# Mutating a minibinder against a Parcubacteria GTP-binding signal recognition particle protein

Target, a GTP-binding signal recognition particle protein from the Parcubacteria group: MWERNRVDLVYKELSYRVVGVLFDVYNEIGLGHPEIVYQKAIQRIFENRGIVFQREKYCKVDCDGGRVSYYYPDFVVEGKLILELKVRQRFSRKCFEQIEKYLKTENLKLGILASFCSDGVIFKRVLNEY

Starting binder: MVDLSKVSDEAFERFAEQVFEAIQENTLPSPELEFDESNRPGLIEVERDGAAARVDIYTKASLDGLEPPRRFRVELTEDGEFVVEPL

Computed backbone of the complex, before any changes:
Amino acid sequence: MWERNRVDLVYKELSYRVVGVLFDVYNEIGLGHPEIVYQKAIQRIFENRGIVFQREKYCKVDCDGGRVSYYYPDFVVEGKLILELKVRQRFSRKCFEQIEKYLKTENLKLGILASFCSDGVIFKRVLNEY
Amino acid sequence: MVDLSKVSDEAFERFAEQVFEAIQENTLPSPELEFDESNRPGLIEVERDGAAARVDIYTKASLDGLEPPRRFRVELTEDGEFVVEPL
């Protein structure tokens, strides 16, 4: 019980820091940029704040006898949280499913699917609850 | 040519991993399989397709449904080399 509560607190604190970075990028550079521009802005802020991350840490996320799939999230933050960026208002079910599969395969608890779109910054948390 | 419809699931998985590694290393002989920072794949799928394999490469736009994936037929020679054809 104590260990689970501490893990949940770590994810909560990390999630707040990551979401804070998303809003800081929005406030600094606004909307209308290609997705890669937001990726680079987020990476720079992660570096400046000492937030450890990996880019494109792929995982084999689907493997049955006739199909093998490999997914590349934009960021794995602190080895714990997947961050996937978009510039569209809608989140595709296929992308959402790949995040879920990655979380389960790598035994991670949380992903954030975020978009810089006409409504500002929107995001959805993706949970791996077993 | 190796008949990929007749190999075991484990052997197909190993083939798929070799194709995936070749894509990562930019060693497949197709201009459409050369990627840079701005158009890197978000998802790669390798699937049996008769005696060969179909490889679907989703960029970020493809994964969002804005365009089709880049599609290839990949055959394996008896010497372990790849023959790649855009679809």

All structures and effects here come from a prediction model, and no binding was measured.

## The charged patches and the second helix

R40N+K60E weakens predicted binding. Binder K60, in the second helix, forms salt bridges with target E35, D74 and E84. Glutamate pairs with target K86 but faces those acids with a like charge, probably a poor trade. In a binder loop, N40 gives up the salt bridge to target E56 and rests on Y72.

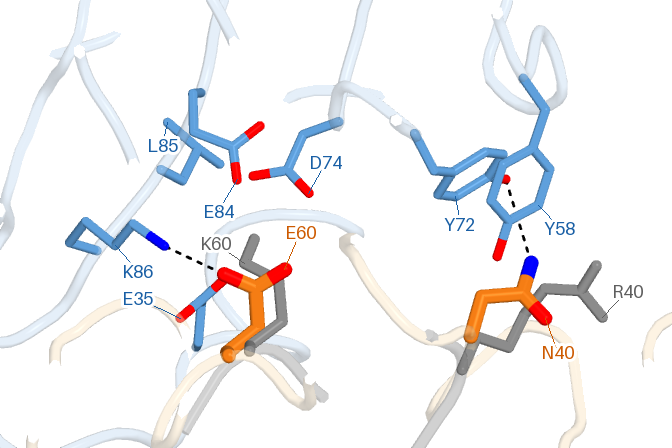
K60E and R40N near target E35, Y72, D74, E84 and K86, with old side chains gray, new ones orange and target residues blue. Each close-up shows one of several predicted models, with close polar atoms joined by dashes; the description keeps to bonds found in a majority of the models.

With Q24R+L63A, the modelled interface deteriorates sharply. Binder Q24, in the first helix, hydrogen-bonds to target Y72, while L63, in the second, lies against target K94 and C95. Neither replacement keeps a stable contact, so either could be responsible.

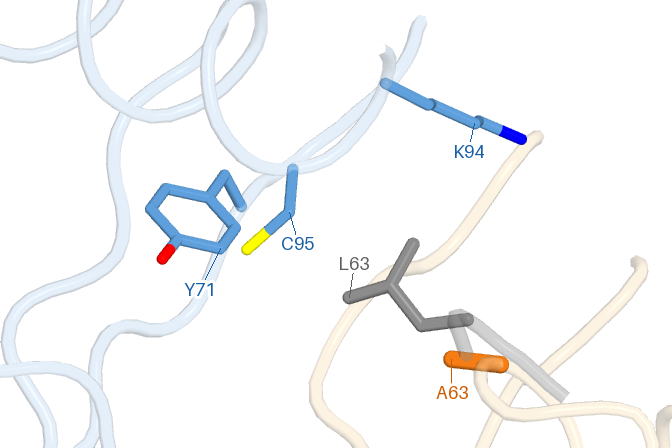
L63A beside target Y71, K94 and C95.

R40L+E45D is strongly disfavored by the calculation. Binder L40 touches target E56 but cannot pair with its charge. On the binder's first strand, E45 bridges target R67 and K94. Aspartate keeps R67 and hydrogen-bonds to S69, but seems too short to reach K94 as well.

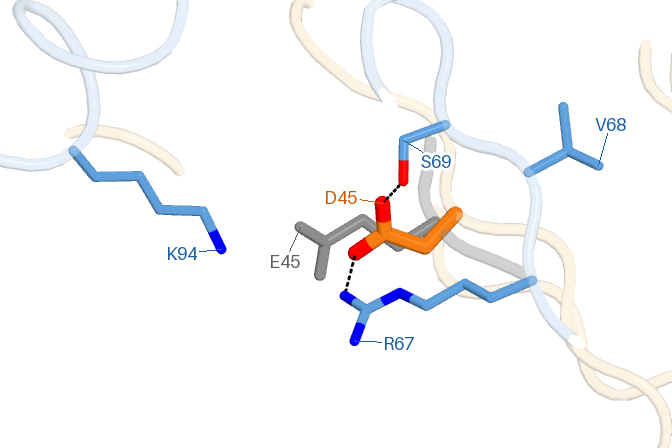
E45D with target R67, S69 and K94.

Predicted affinity decreases steeply for K60Y+D64W. Binder Y60 merely leans on target D74, and W64 replaces a salt bridge to target K86 with packing against K86, F91 and C95. Aromatic bulk apparently cannot make up for the lost charge pairs.

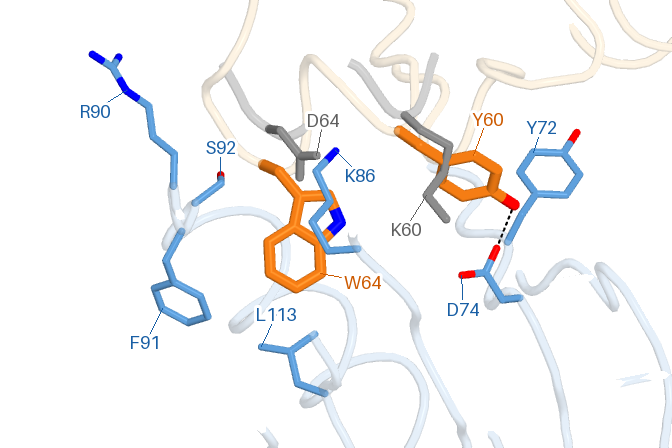
K60Y and D64W near target D74, K86 and F91.

## The paired strand and the tyrosine patch

F20L+I44Y+L63T is computed to be very unfavorable. In the starting binder, F20 on the first helix sits against target Y58, Y70 and Y72, and strand residue I44 touches Y72 while pairing with the backbone of Y70. Tyrosine might crowd that space, and threonine shrinks the contact residue at 63, but the mutant has no reliable pose to inspect.

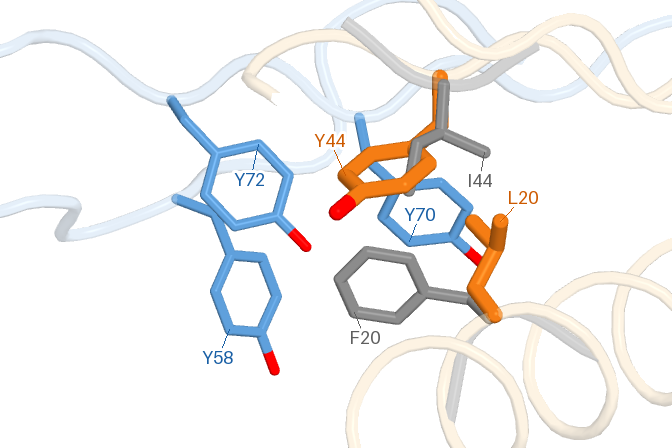
I44Y and F20L laid onto the earlier pose, with target Y58, Y70 and Y72.

R40L+E45D+Y58H makes predicted binding much weaker. Binder L40 and D45 again lose the salt bridges to target E56 and K94. Histidine also drops the contact that binder Y58, on the second strand, makes with K94, and binder F20 leaves the target tyrosines. The first two mutations already fare badly together, so the cost of Y58H is unclear.

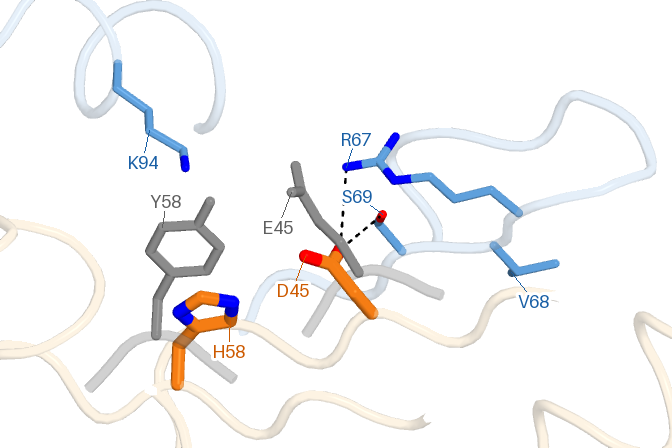
E45D and Y58H near target R67, S69 and K94.

The calculation heavily disfavors F20V+K60F. The small binder V20 reaches only Y70 among the target tyrosines. Binder F60 lies against target E35, D74 and E84 without offsetting their charge, the likely problem with every replacement of this lysine so far.

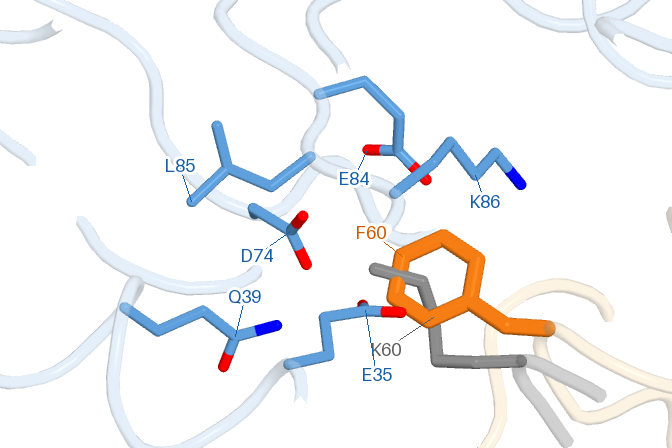
K60F among target E35, D74 and E84.

For E13D+A16G+E45R, the modelled interface deteriorates badly, and no trustworthy pose emerges. Binder E13 and A16 normally hold the first helix against target C63 and V68. Glycine may loosen that helix, and arginine at 45 would put a positive charge beside target R67 and K94.

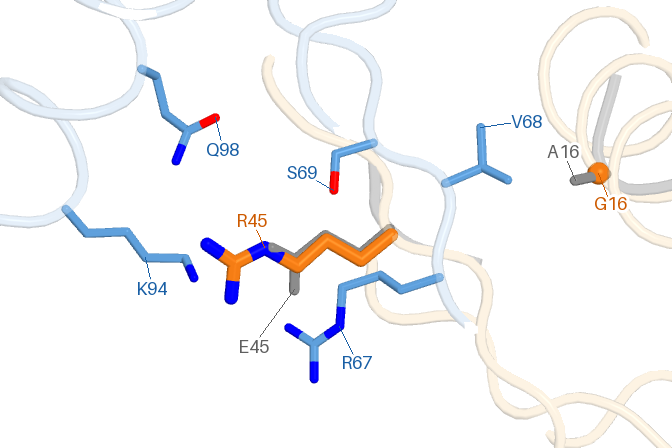
E45R and A16G laid onto the earlier pose, with target R67, V68 and K94.

R40K+I44F+L63W brings a large decrease in predicted affinity. Lysine preserves the charge at binder position 40, but the other mutations put large rings where aliphatic side chains meet target Y72, K94 and C95. Crowding is plausible, though the placement is too uncertain to confirm it.

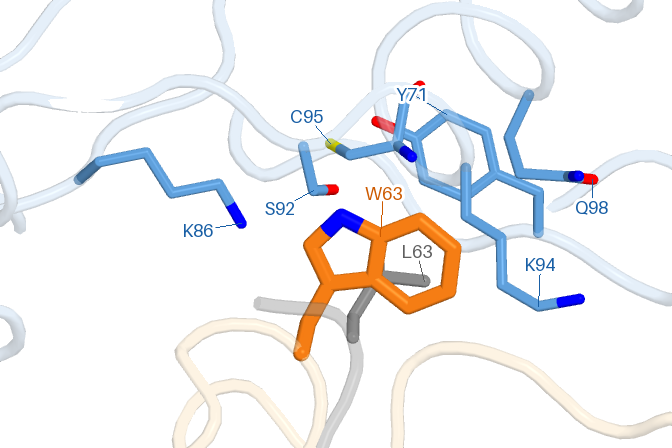
L63W laid onto the earlier pose, with target Y71, K94 and C95.

F20L+G42A strengthens predicted binding and becomes the best design so far, so subsequent mutants build on it. Binder L20 still touches target Y58, Y70 and Y72, and strand residue A42 keeps its backbone hydrogen bond to Y72. Binder E17 gains hydrogen bonds to target Y58 and Y70, and F12 picks up V68. Leucine may let the helix settle better, or alanine may stiffen the strand. Evidently F20L can be accommodated, despite the earlier triple mutant.

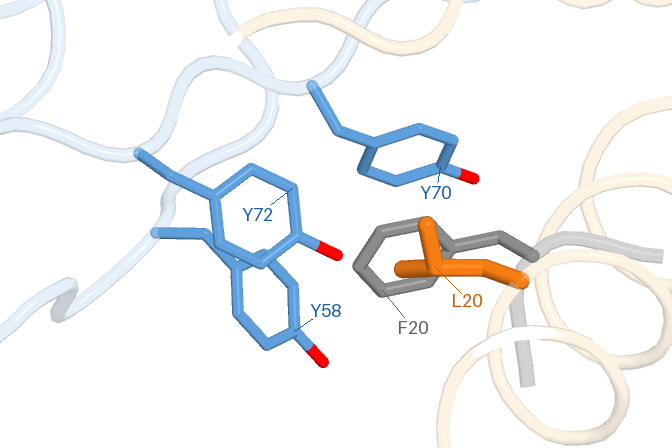
F20L against target Y58, Y70 and Y72.

## The rim and the surroundings of target K94

N26Q+L66E leaves predicted affinity about the same and is not kept. Binder loop position 26 has no lasting target contact with either residue. In another loop, E66 keeps leucine's contact with target R88 and adds a salt bridge, perhaps too exposed to be worth much. Meanwhile, binder E17 swaps hydrogen bonds to the tyrosines for a salt bridge with target K60.

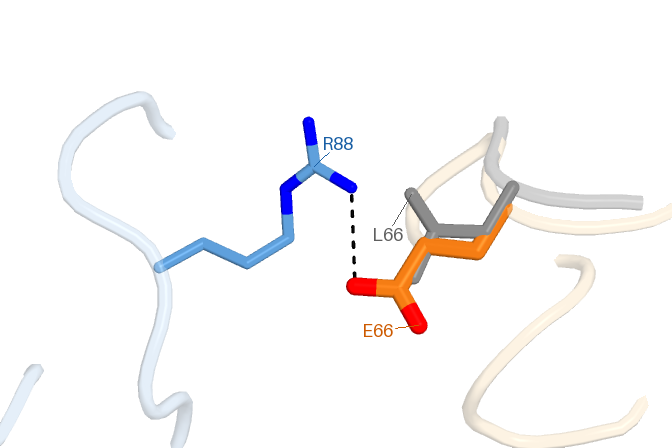
L66E next to target R88.

E17D+L63V is computed to be roughly neutral, and the best design so far stands. Binder D17 still hydrogen-bonds to target Y70 and trades Y58 for a salt bridge to target K60. V63 lets go of target K94 but retains C95 and the backbone bond to S92, which may be enough.

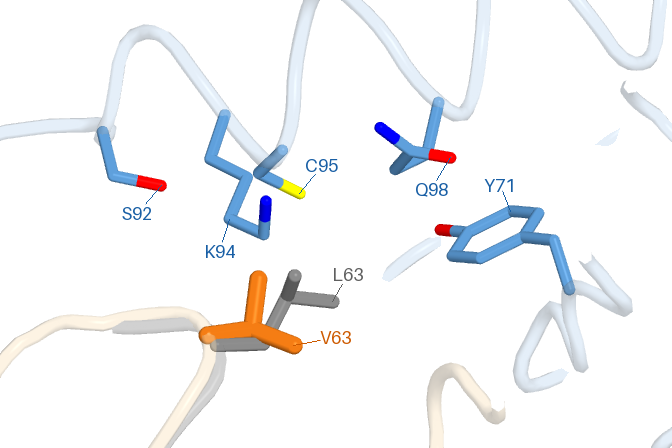
L63V with target S92, K94 and C95.

The modelled interface deteriorates with E37R+E45Q+Y58D. Binder loop residue E37 touches target I36 and pairs with K40, whereas arginine holds neither. Neutral Q45 settles on target S69, giving up R67 and K94. Binder D58 does form a salt bridge to K94, but this apparently fails to cover the losses.

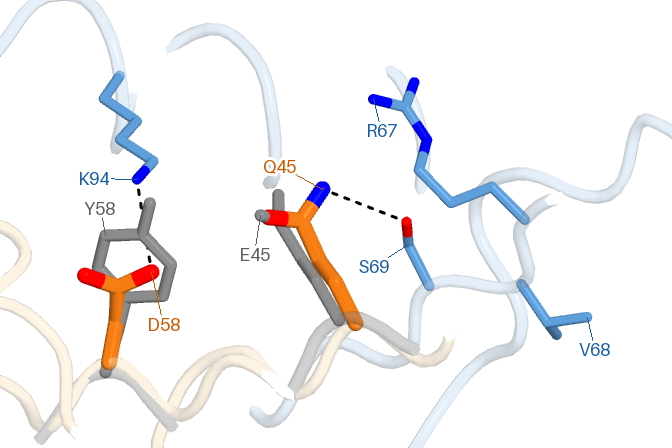
E45Q and Y58D near target R67, S69 and K94.

Predicted binding hardly changes with D9P+N26Q+L66E, which is set aside. Early in the binder's first helix, P9 only grazes target G65, where aspartate rested. Q26 remains out of contact and E66 again pairs with target R88. Since N26Q+L66E is also neutral, proline seems to be tolerated.

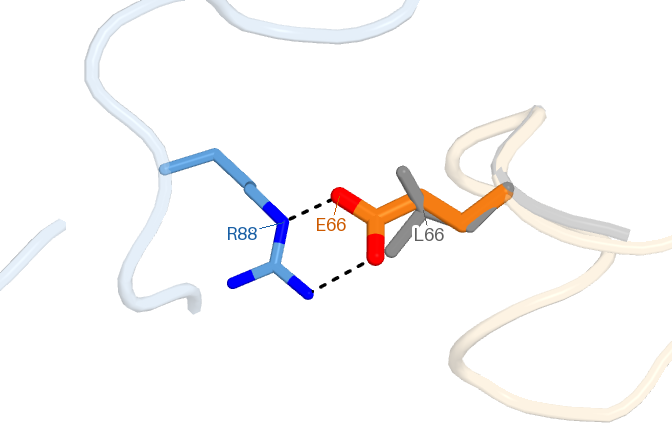
L66E alongside target R88.

## Where the first helix and strand meet the target

A16W+L43F+I44V is computed to be highly unfavorable. Binder W16 still touches target V68, but D9, F12 and E13 lose their contacts with target G65, V68 and C63, as if the large ring props the helix away. On the strand, F43 keeps target Q98 but exchanges Y71 for S69 and K94, while V44 preserves isoleucine's contacts.

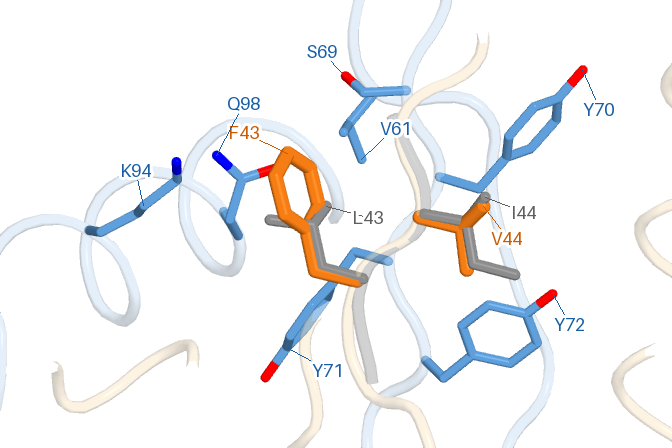
L43F and I44V with target S69, Y71, Y72, K94 and Q98.

Predicted affinity decreases with E13R+L43N. Binder E13 pairs with target K60 in the best design so far, and arginine puts a like charge there. N43 hydrogen-bonds to target S69, K94 and the Y70 backbone but loses leucine's packing on Y71 and Q98, which may be worth more.

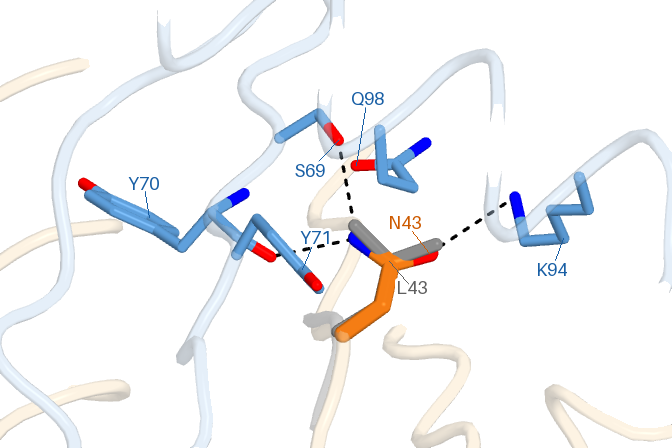
N43, introduced by L43N, near target S69, Y70, Y71, K94 and Q98.

A16L+L43Q+E45L gives far weaker predicted binding. Binder L16 leaves target V68 and just brushes Y70, and the start of the helix loses the same contacts as with tryptophan, again suggesting little room. Q43 trades its packing for a hydrogen bond to target S69, and L45 touches R67 and S69 but cannot form salt bridges.

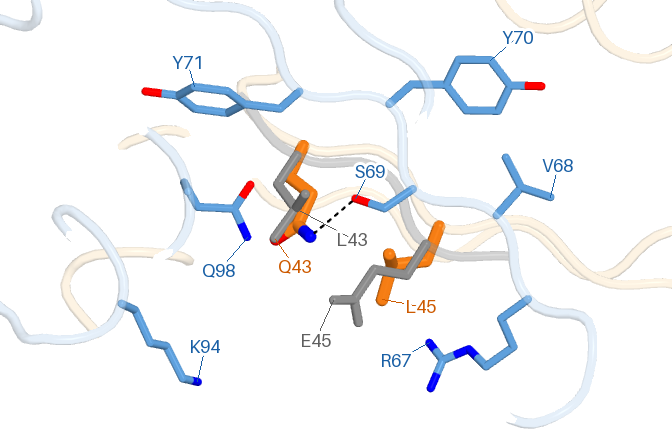
L43Q and E45L near target R67, S69, Y71 and K94.

The calculation favors D9P+L20H+S62A, making it the best design so far and the basis for further mutation. Binder H20 stays against target Y58 and Y70 and now hydrogen-bonds to Y72, plausibly because histidine offers tyrosines both a ring and a polar partner. P9 rests on target G65, and position 62 in the second helix stays off the target. Histidine is a tempting explanation, but no mutant isolates it.

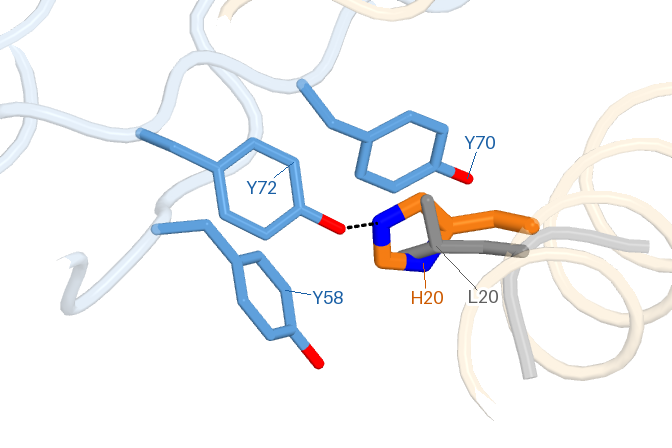
L20H with target Y58, Y70 and Y72.

S38M+Y58Q is disfavored by the calculation and dropped. Binder loop residue M38 touches target I36, as serine already does. Binder Q58 replaces packing on target K94 with a hydrogen bond, and E45 loses its salt bridge to that lysine. The tyrosine ring may help hold K94 in place.

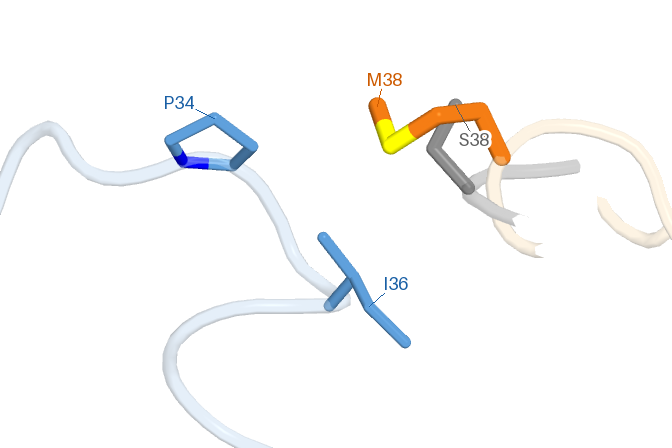
S38M beside target P34 and I36.

## The whole interface

The best design overall carries D9P+F20H+G42A+S62A. It has a confidently modelled interface and much stronger predicted binding than the starting binder.

Its sequence: MVDLSKVSPEAFERFAEQVHEAIQENTLPSPELEFDESNRPALIEVERDGAAARVDIYTKAALDGLEPPRRFRVELTEDGEFVVEPL

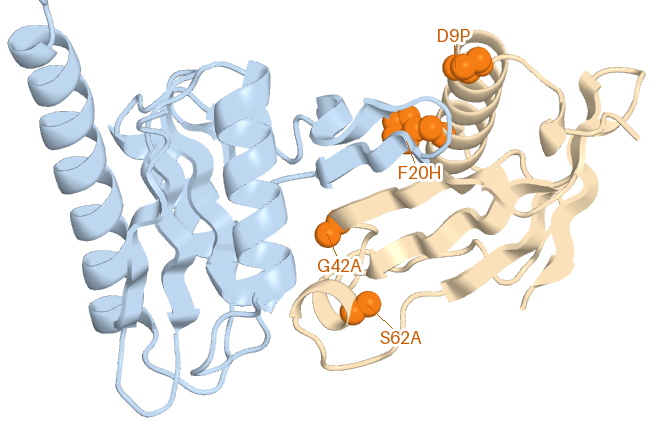
The final complex, with the target pale blue, the binder pale orange and side chains that differ from the start shown as orange spheres.

The predictions favor a binder whose first strand pairs with the target backbone, through A42, I44, V46 and R48 opposite target Y72, Y70, V68 and G66. Aliphatic side chains suit binder positions 43 and 44. The first helix appears to need a small alanine at 16, against target V68, and a residue at 20 that spans the target tyrosines, with histidine or leucine in the better designs.

They also favor matched charges: binder K60 against target E35, D74 and E84, E45 between R67 and K94, and the pairs of binder E37, R40 and D64 with target K40, E56 and K86. Around target K94 and C95, they prefer binder Y58 and leucine or valine at 63, while an extra salt bridge to R88 brings no clear gain.

Avoid removing or reversing those charges, adding bulk at 16, placing aromatics at 44 or 63, or making 43 polar. All of these occur in mutants with weaker predicted binding, though always alongside other mutations, so each individual penalty is an inference.